# Side-chain requirements of a nanobody designed against an alanine acetyltransferase

The target was an alanine acetyltransferase from Paenibacillaceae. Its binding site combined a strand near the N-terminus, adjoining loops and nearby helices.

Target sequence: MQMLDQRVYVRFPEEADAEQLTGMFKRNREFFEKFSPTNPDEFYTEEQQLQMIKKSNADRAEDRKYDFIVCHMADDRIIGNVGLSFVVRGPLQCCMIGYCLDQDYNGKGYMTEAVKQVVRYAFEELKFHRITGEASPRNPGSMRVLENAGFHKEGIAQSNVKINGVWEDHQVLAIINPSERS

Starting nanobody: QVQLQESGGGLVQAGGSLRLSCAASGRTSSISTTGWFRQAPGKEREFVAAILRIGDSTYDADSVKGRFAISRDNAKNTVYLQMNSLKPEDTAVYYCAASRSIAGYRQAEEYDYWGQGTQVTVSS

Predicted structure:
């Protein structure tokens, strides 16, 4: 069945993306810090974003981490990112998904579309069996993105992460590769 | 906008080889994935192979695995499909396609740009 049109696409970051990524993070700094640990001021420099892109490419080549940028289809603008981290192979074949979206693009289902695309790539090409995600109960939009992308709840990770001086619980969600047929 | 031009098709005997080329022009830096599809008369367009611009990942359909190899020359903005050990069932129009996305490269609907196709005919 053909969906309406895809409104976002995902790709790997390139060094030329450093300027747009820096701009996106700068204009969203206060918004992202509401629910995530703060980053040092250096993070908001083009130089640091370039180094992170180089590290991202090296990590992907070694199966350590996979970073994707999310682009708006109509104008190719970078509007977010999705990452697959904590890669474990062997009997686990698992990783953890994380993401952020430019606040100007919230509420339109864009991150759900991007997460679905990354999950498809992770299952079909990277051959992961299981992808987990963790969401703060204080950020129901983030939890809804995962649920709408087909993740199911698996329980609460108590006192999971320290944010603004406070250890917070996180809802754990997961999605299982259907074509693996364990 | 991206424009794709295929070349290298033709008539070849079974067991022979051909190399198809797909030259890209325009905003080629926006391409993340280049793929080859083929369509025989009366059949649906099917995935043949794909290559990602970033990294060294290539992907082949099972029907051509071990016989076809996709590669690229970044200096020329050209992707190649080397076709060896050709069979009559490989006869089709071969299309080059490009996508800004790395997801869904096996699905023709996921590709943003298409070439006009080049005919490959394999005689027995």
């Amino acid at each position: 069945m053909q969906m309406l049109d895809q409104r976002v696409y995902v790709r790997f970051p390139e060094e030329a993306d450093a300027e747009q990524l820096t701009g996106m993070f700068k204009r969203n700094r206060e918004f992202f810090e509401k629910f995530s640990p703060t980053n040092p001021d250096e993070f908001y420099t083009e130089e640091q974003q370039l180094q992170m892109i180089k590290k991202s490419n090296a990590d992907r080549a070694e199966d350590r981490k996979y970073d994707f940028i999310v682009c708006h289809m109509a104008d190719d603008r970078i509007i977010g990112n999705v990452g697959l981290s904590f890669v474990v192979r062997g009997p686990l074949q698992c990783c953890m998904i994380g993401y952020c979206l430019d606040q100007d693009y919230n509420g339109k289902g864009y991150m759900t579309e991007a997460v679905k695309q990354v999950v498809r790539y992770a299952f079909e090409e990277l051959k992961f069996h299981r992808i987990t995600g963790e969401a703060s109960p204080r950020n129901p939009g983030s939890m809804r993105v995962l649920e709408n992308a087909g993740f199911h709840k698996e329980g609460i990770a108590q006192s999971n992460v320290k944010i603004n001086g406070v250890w917070e619980d996180h809802q754990v969600l997961a999605i299982i590769n259907p074509s693996e047929r364990s | 906008q991206v424009q794709l031009q295929e070349s290298g098709g033709g008539l070849v005997q079974a067991g022979g080889s051909l190399r198809l080329s797909c030259a890209a022009s325009g905003r080629t830096s926006s391409i993340s994935t280049t793929g080859w599809f083929r369509q025989a008369p009366g059949k649906e367009r099917e995935f043949v192979a794909a290559i990602l611009r970033i990294g060294d990942s290539t992907y082949d359909a099972d029907s051509v695995k071990g016989r076809f190899a996709i590669s690229r020359d970044n200096a020329k903005n050209t992707v190649y499909l080397q076709m060896n050990s050709l069979k009559p069932e490989d006869t089709a129009v071969y299309y080059c396609a490009a996508s800004r996305s790395i997801a869904g490269y096996r699905q023709a609907e996921e590709y943003d740009y298409w070439g006009q196709g080049t005919q490959v005919t394999v005689s027995s």

All structures and outcomes were computed, and none was measured experimentally. Residues were numbered sequentially along each chain, without an antibody numbering scheme. Every edit was made in the binder, and each mutant was built on and compared with the reference, meaning the best design up to that point.

## 1. I102N

The I102N form was predicted to grip the target less tightly. In CDR3, I102 had formed a backbone hydrogen bond with target V10 and nestled against target V10, R11, F12, F68 and Y121. The mutant could not be placed reliably, perhaps because a polar amide suited this largely hydrophobic patch poorly.

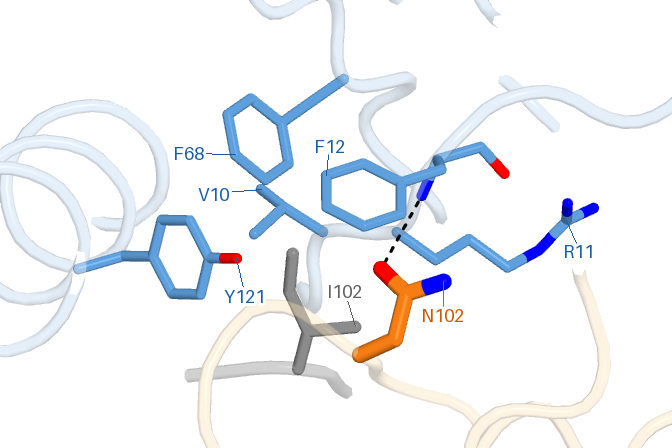
I102N beside target V10, R11, F12, F68 and Y121, with the old side chain gray, the new one orange and target residues blue. The close-ups each come from a single predicted structure, whose polar contacts are dashed; the text follows the consensus of the predictions, so the two can differ.

## 2. R53L

Variant R53L was classed by the prediction as strongly affinity-lowering. R53, in CDR2, had formed a salt bridge with target E14, which uncharged leucine could not reproduce. No dependable binding mode emerged, suggesting that this charge pair helped anchor the binder.

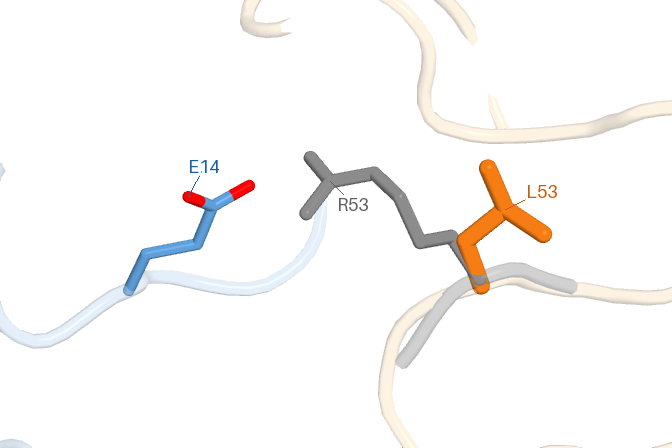
R53L beside target E14.

## 3. Q107R/E110D

The model indicated that Q107R/E110D left the interface about as strong, so neither CDR3 edit was kept. Position 107, previously without a stable contact, brought a positive charge near target R120. D110 preserved the salt bridge to R120 but lost the hydrogen bond to target Q6. Elsewhere, binder S101 gained a hydrogen bond to target Q117, while binder Y59 lost its bond to target Y121.

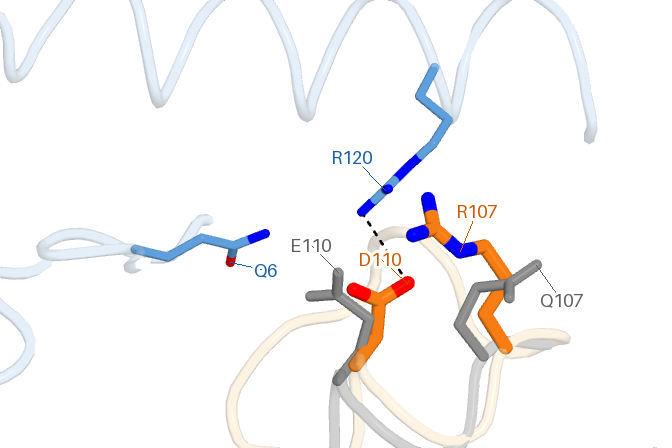
Q107R/E110D beside target Q6 and R120.

## 4. E110S

The E110S form was expected to grip about as tightly as the reference, which stayed unchanged. The short, neutral serine gave up both the hydrogen bond to target Q6 and the salt bridge to target R120. Those interactions therefore seemed dispensable.

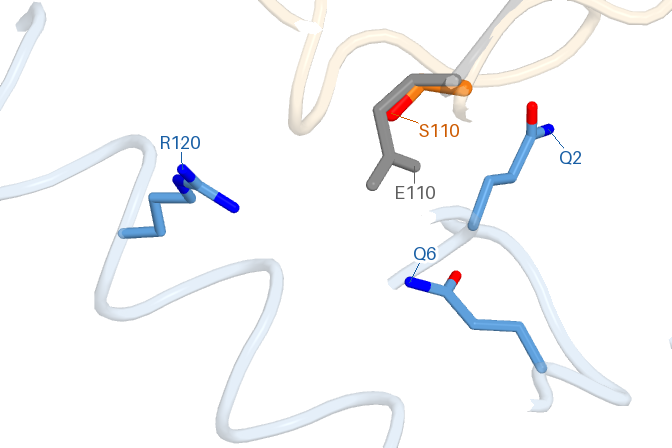
E110S beside target Q2, Q6 and R120.

## 5. I54V/Q107R

Variant I54V/Q107R was computed to be affinity-enhancing and became the reference. In CDR2, the smaller valine lay against target F12 and E14, as isoleucine had, and R107 again approached the like-charged target R120. These contacts did not explain the gain, and neither edit could be credited alone.

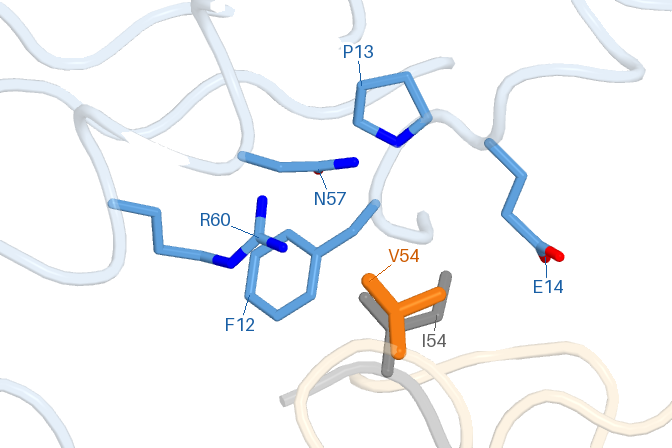
I54V beside target F12, P13, E14, N57 and R60.

## 6. R53Y/E110K

According to the model, R53Y/E110K greatly weakened the interface, leaving no trustworthy pose. Tyrosine removed the charge that had paired with target E14, while lysine reversed the charge that had paired with target R120. The first change echoed R53L, but the contributions could not be separated.

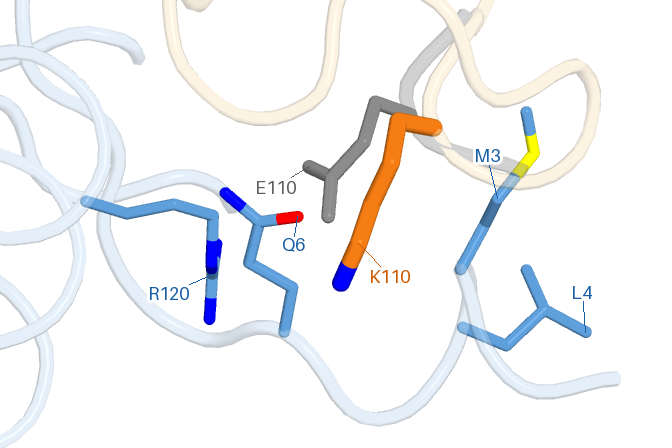
E110K beside target M3, L4, Q6 and R120.

## 7. R53K

The R53K form was predicted to hold the target more tightly and was carried forward. Lysine kept the salt bridge with target E14 and also packed against that residue, while binder W114 gained contact with target M1. Retaining the charge with a closer fit may have helped.

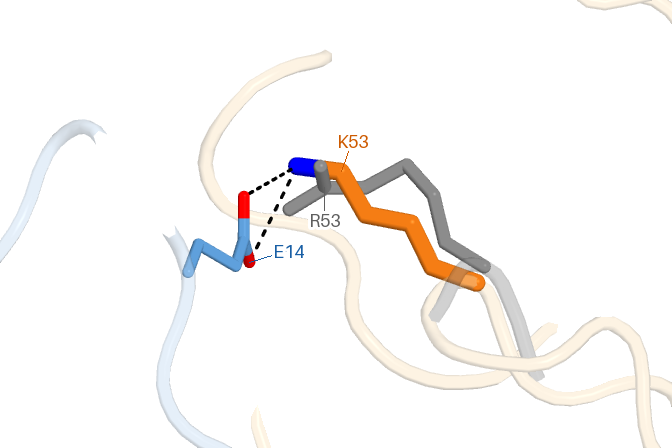
R53K beside target E14.

## 8. G104D/E109M

Variant G104D/E109M was predicted to be affinity-lowering. In CDR3, G104 had only grazed target R120, whereas aspartate packed against it and formed a salt bridge. Contact at position 109 shifted from target L4 to M3. Meanwhile, binder E110 lost its contacts with target L4 and R120, and binder K53 its packing against target E14. The new charge pair may have come at the cost of a disturbed loop, although either edit could have been responsible.

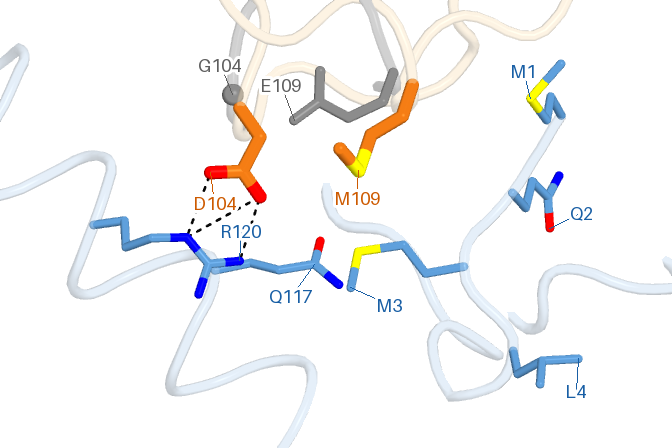
G104D/E109M beside target M3, L4, Q117 and R120.

## 9. Y105I

In the model, Y105I strengthened the interface, and this mutant became the reference. The CDR3 tyrosine had touched target Y121 and E125 and hydrogen-bonded to the latter. Isoleucine kept only the Y121 contact, and binder Y59 came to rest against E125. Binder E109 and E110 lost contact with target L4, as did binder W114 with target M1. A compact hydrophobic group plausibly fitted the ring of Y121 well enough to outweigh these losses.

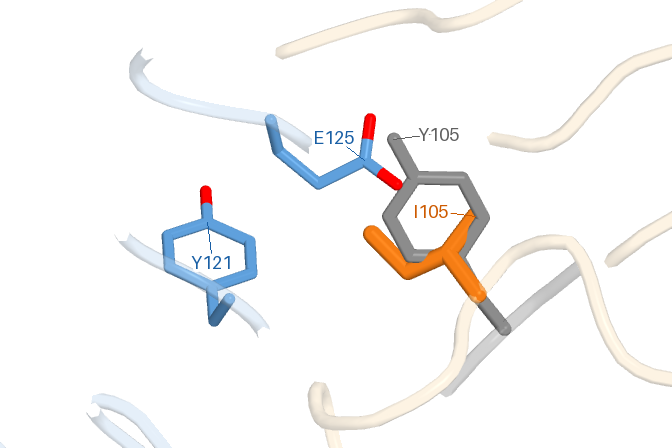
Y105I beside target Y121 and E125.

## 10. K53R/I102V

The K53R/I102V form had roughly the same predicted grip and was not adopted. Arginine retained the salt bridge with target E14 without lysine's extra packing. Valine kept the backbone bond to target V10 and the packing against target V10, R11, F12 and F68. Lysine's earlier advantage was not evident in this combination.

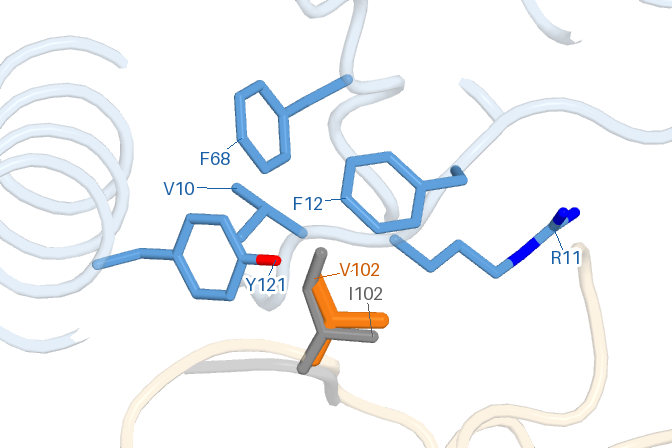
I102V beside target V10, R11, F12, F68 and Y121.

## 11. V54F/A103L

Variant V54F/A103L was computed to be sharply affinity-lowering. F54 still touched target E14 but lost target F12, while L103, in CDR3, extended from target Q117 to R120 as well. Binder I102 and I105 gained contacts with target Y121 and E125, respectively. Both edits added bulk, so crowding at either position was a possible cause.

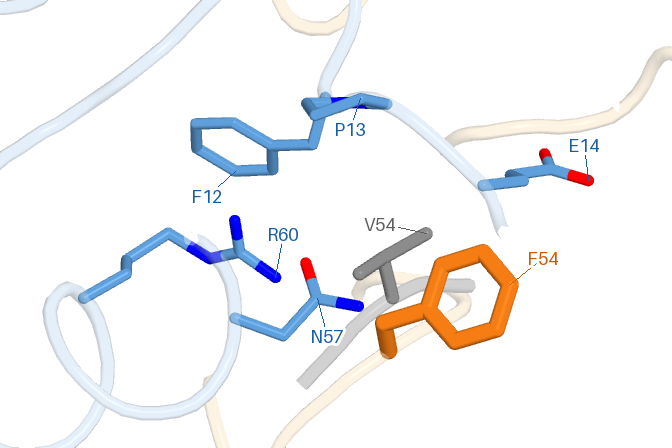
V54F beside target F12, P13, E14, N57 and R60.

## 12. R100V

The model found that R100V weakened the interface. This CDR3 arginine had lain against target Y9, hydrogen-bonded to the backbone of target M73 and formed a salt bridge with target D76. Valine kept only the Y9 contact, probably lacking the reach and charge this pocket favored. A new contact between binder I105 and target E125 did not compensate.

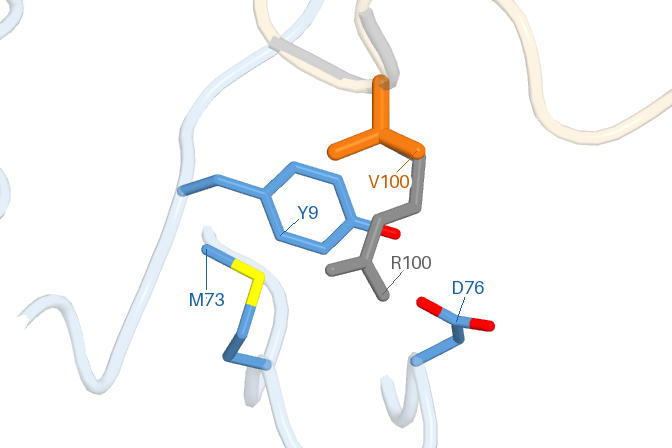
R100V beside target Y9, M73 and D76.

## 13. I102V

The I102V form was expected to grip about as tightly, and isoleucine was retained. Valine again preserved the backbone bond to target V10 and the surrounding packing. Unlike asparagine, it remained hydrophobic and β-branched, which probably suited a position pairing with a target strand.

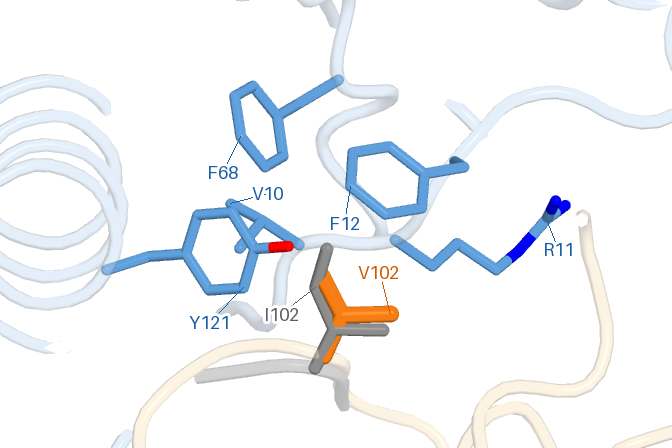
I102V beside target V10, R11, F12, F68 and Y121.

## 14. E110D

Variant E110D was classed as affinity-preserving in the prediction and was not kept. The shorter acid maintained the salt bridge with target R120, adding packing against target M3 and a hydrogen bond to its backbone. As with E110S, altered contacts here made little difference.

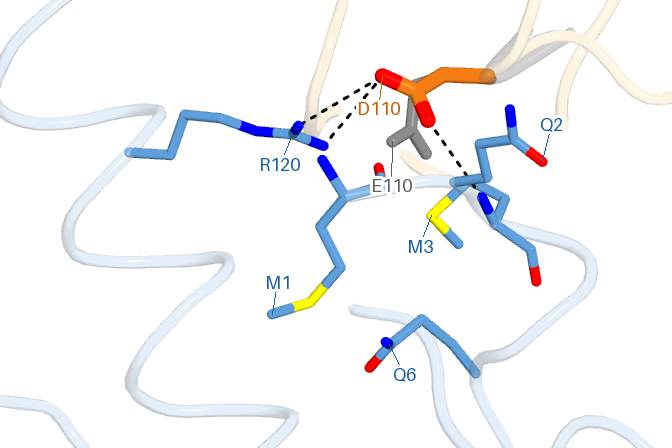
E110D beside target Q2, M3, Q6 and R120.

## 15. I102L/E110R

The model suggested that I102L/E110R weakened the interface. Leucine kept the backbone bond to target V10 but no longer packed against it. R110 hydrogen-bonded to target Q6 and replaced the salt bridge to target R120 with a like-charge encounter, while binder S101 gained a hydrogen bond to target Q117. Poorer packing, repulsion or both could have caused the decline.

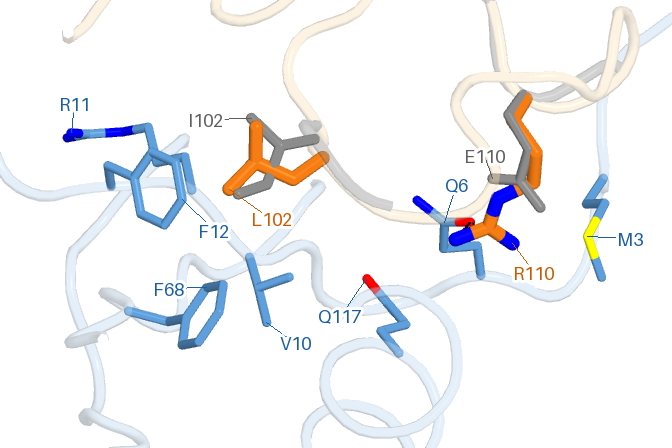
I102L/E110R beside target Q6, V10, R11, F12, F68 and R120.

## 16. D112A

The D112A form was predicted to grip about as tightly, leaving the reference in place. Neither side chain at this CDR3 position made lasting contact with the target, so removing the charge apparently cost little.

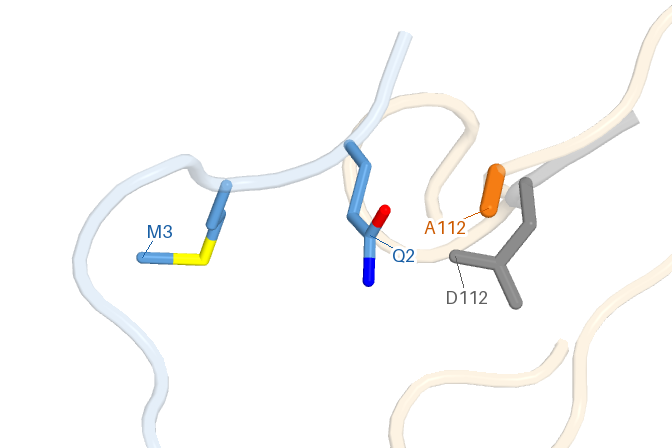
D112A beside target Q2 and M3.

## The resulting design and the preferences of the site

The best design was R53K/I54V/Y105I/Q107R, with a confidently modelled interface and far stronger predicted binding than the starting nanobody. In this complex, binder R107 formed a salt bridge with target E124, possibly offsetting its proximity to target R120.

Final sequence: QVQLQESGGGLVQAGGSLRLSCAASGRTSSISTTGWFRQAPGKEREFVAAILKVGDSTYDADSVKGRFAISRDNAKNTVYLQMNSLKPEDTAVYYCAASRSIAGIRRAEEYDYWGQGTQVTVSS

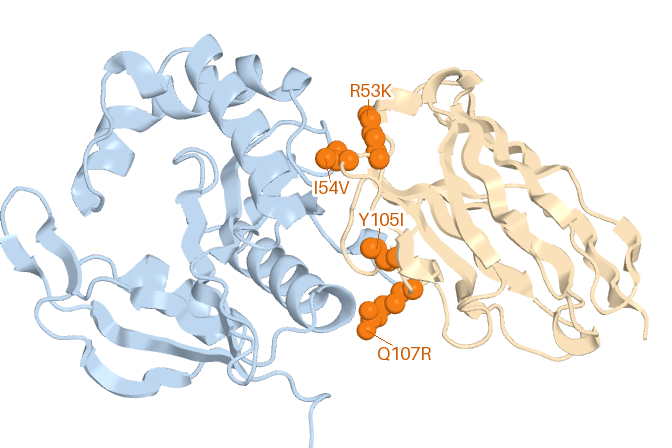
The whole final complex, with the target pale blue, the binder pale orange and side chains differing from the start as orange spheres.

The predictions favored a hydrophobic center flanked by positive charges. Binder position 102 suited isoleucine or valine, paired by its backbone with target V10 and packed against target F12 and F68. Position 53 called for lysine or arginine opposite target E14, and position 100 for arginine reaching target M73 and D76. Isoleucine was preferred to tyrosine at 105, against target Y121. Valine at 54 and arginine at 107 were favored together, whereas 110 tolerated either acid or serine, and 112 tolerated alanine.

The predictions argued against removing the positive charge at 53 or 100 and against polar asparagine at 102. On weaker evidence from paired edits, they also disfavored added bulk at 54 and 103, G104D with E109M, leucine at 102, and a positive residue at 110 facing target R120.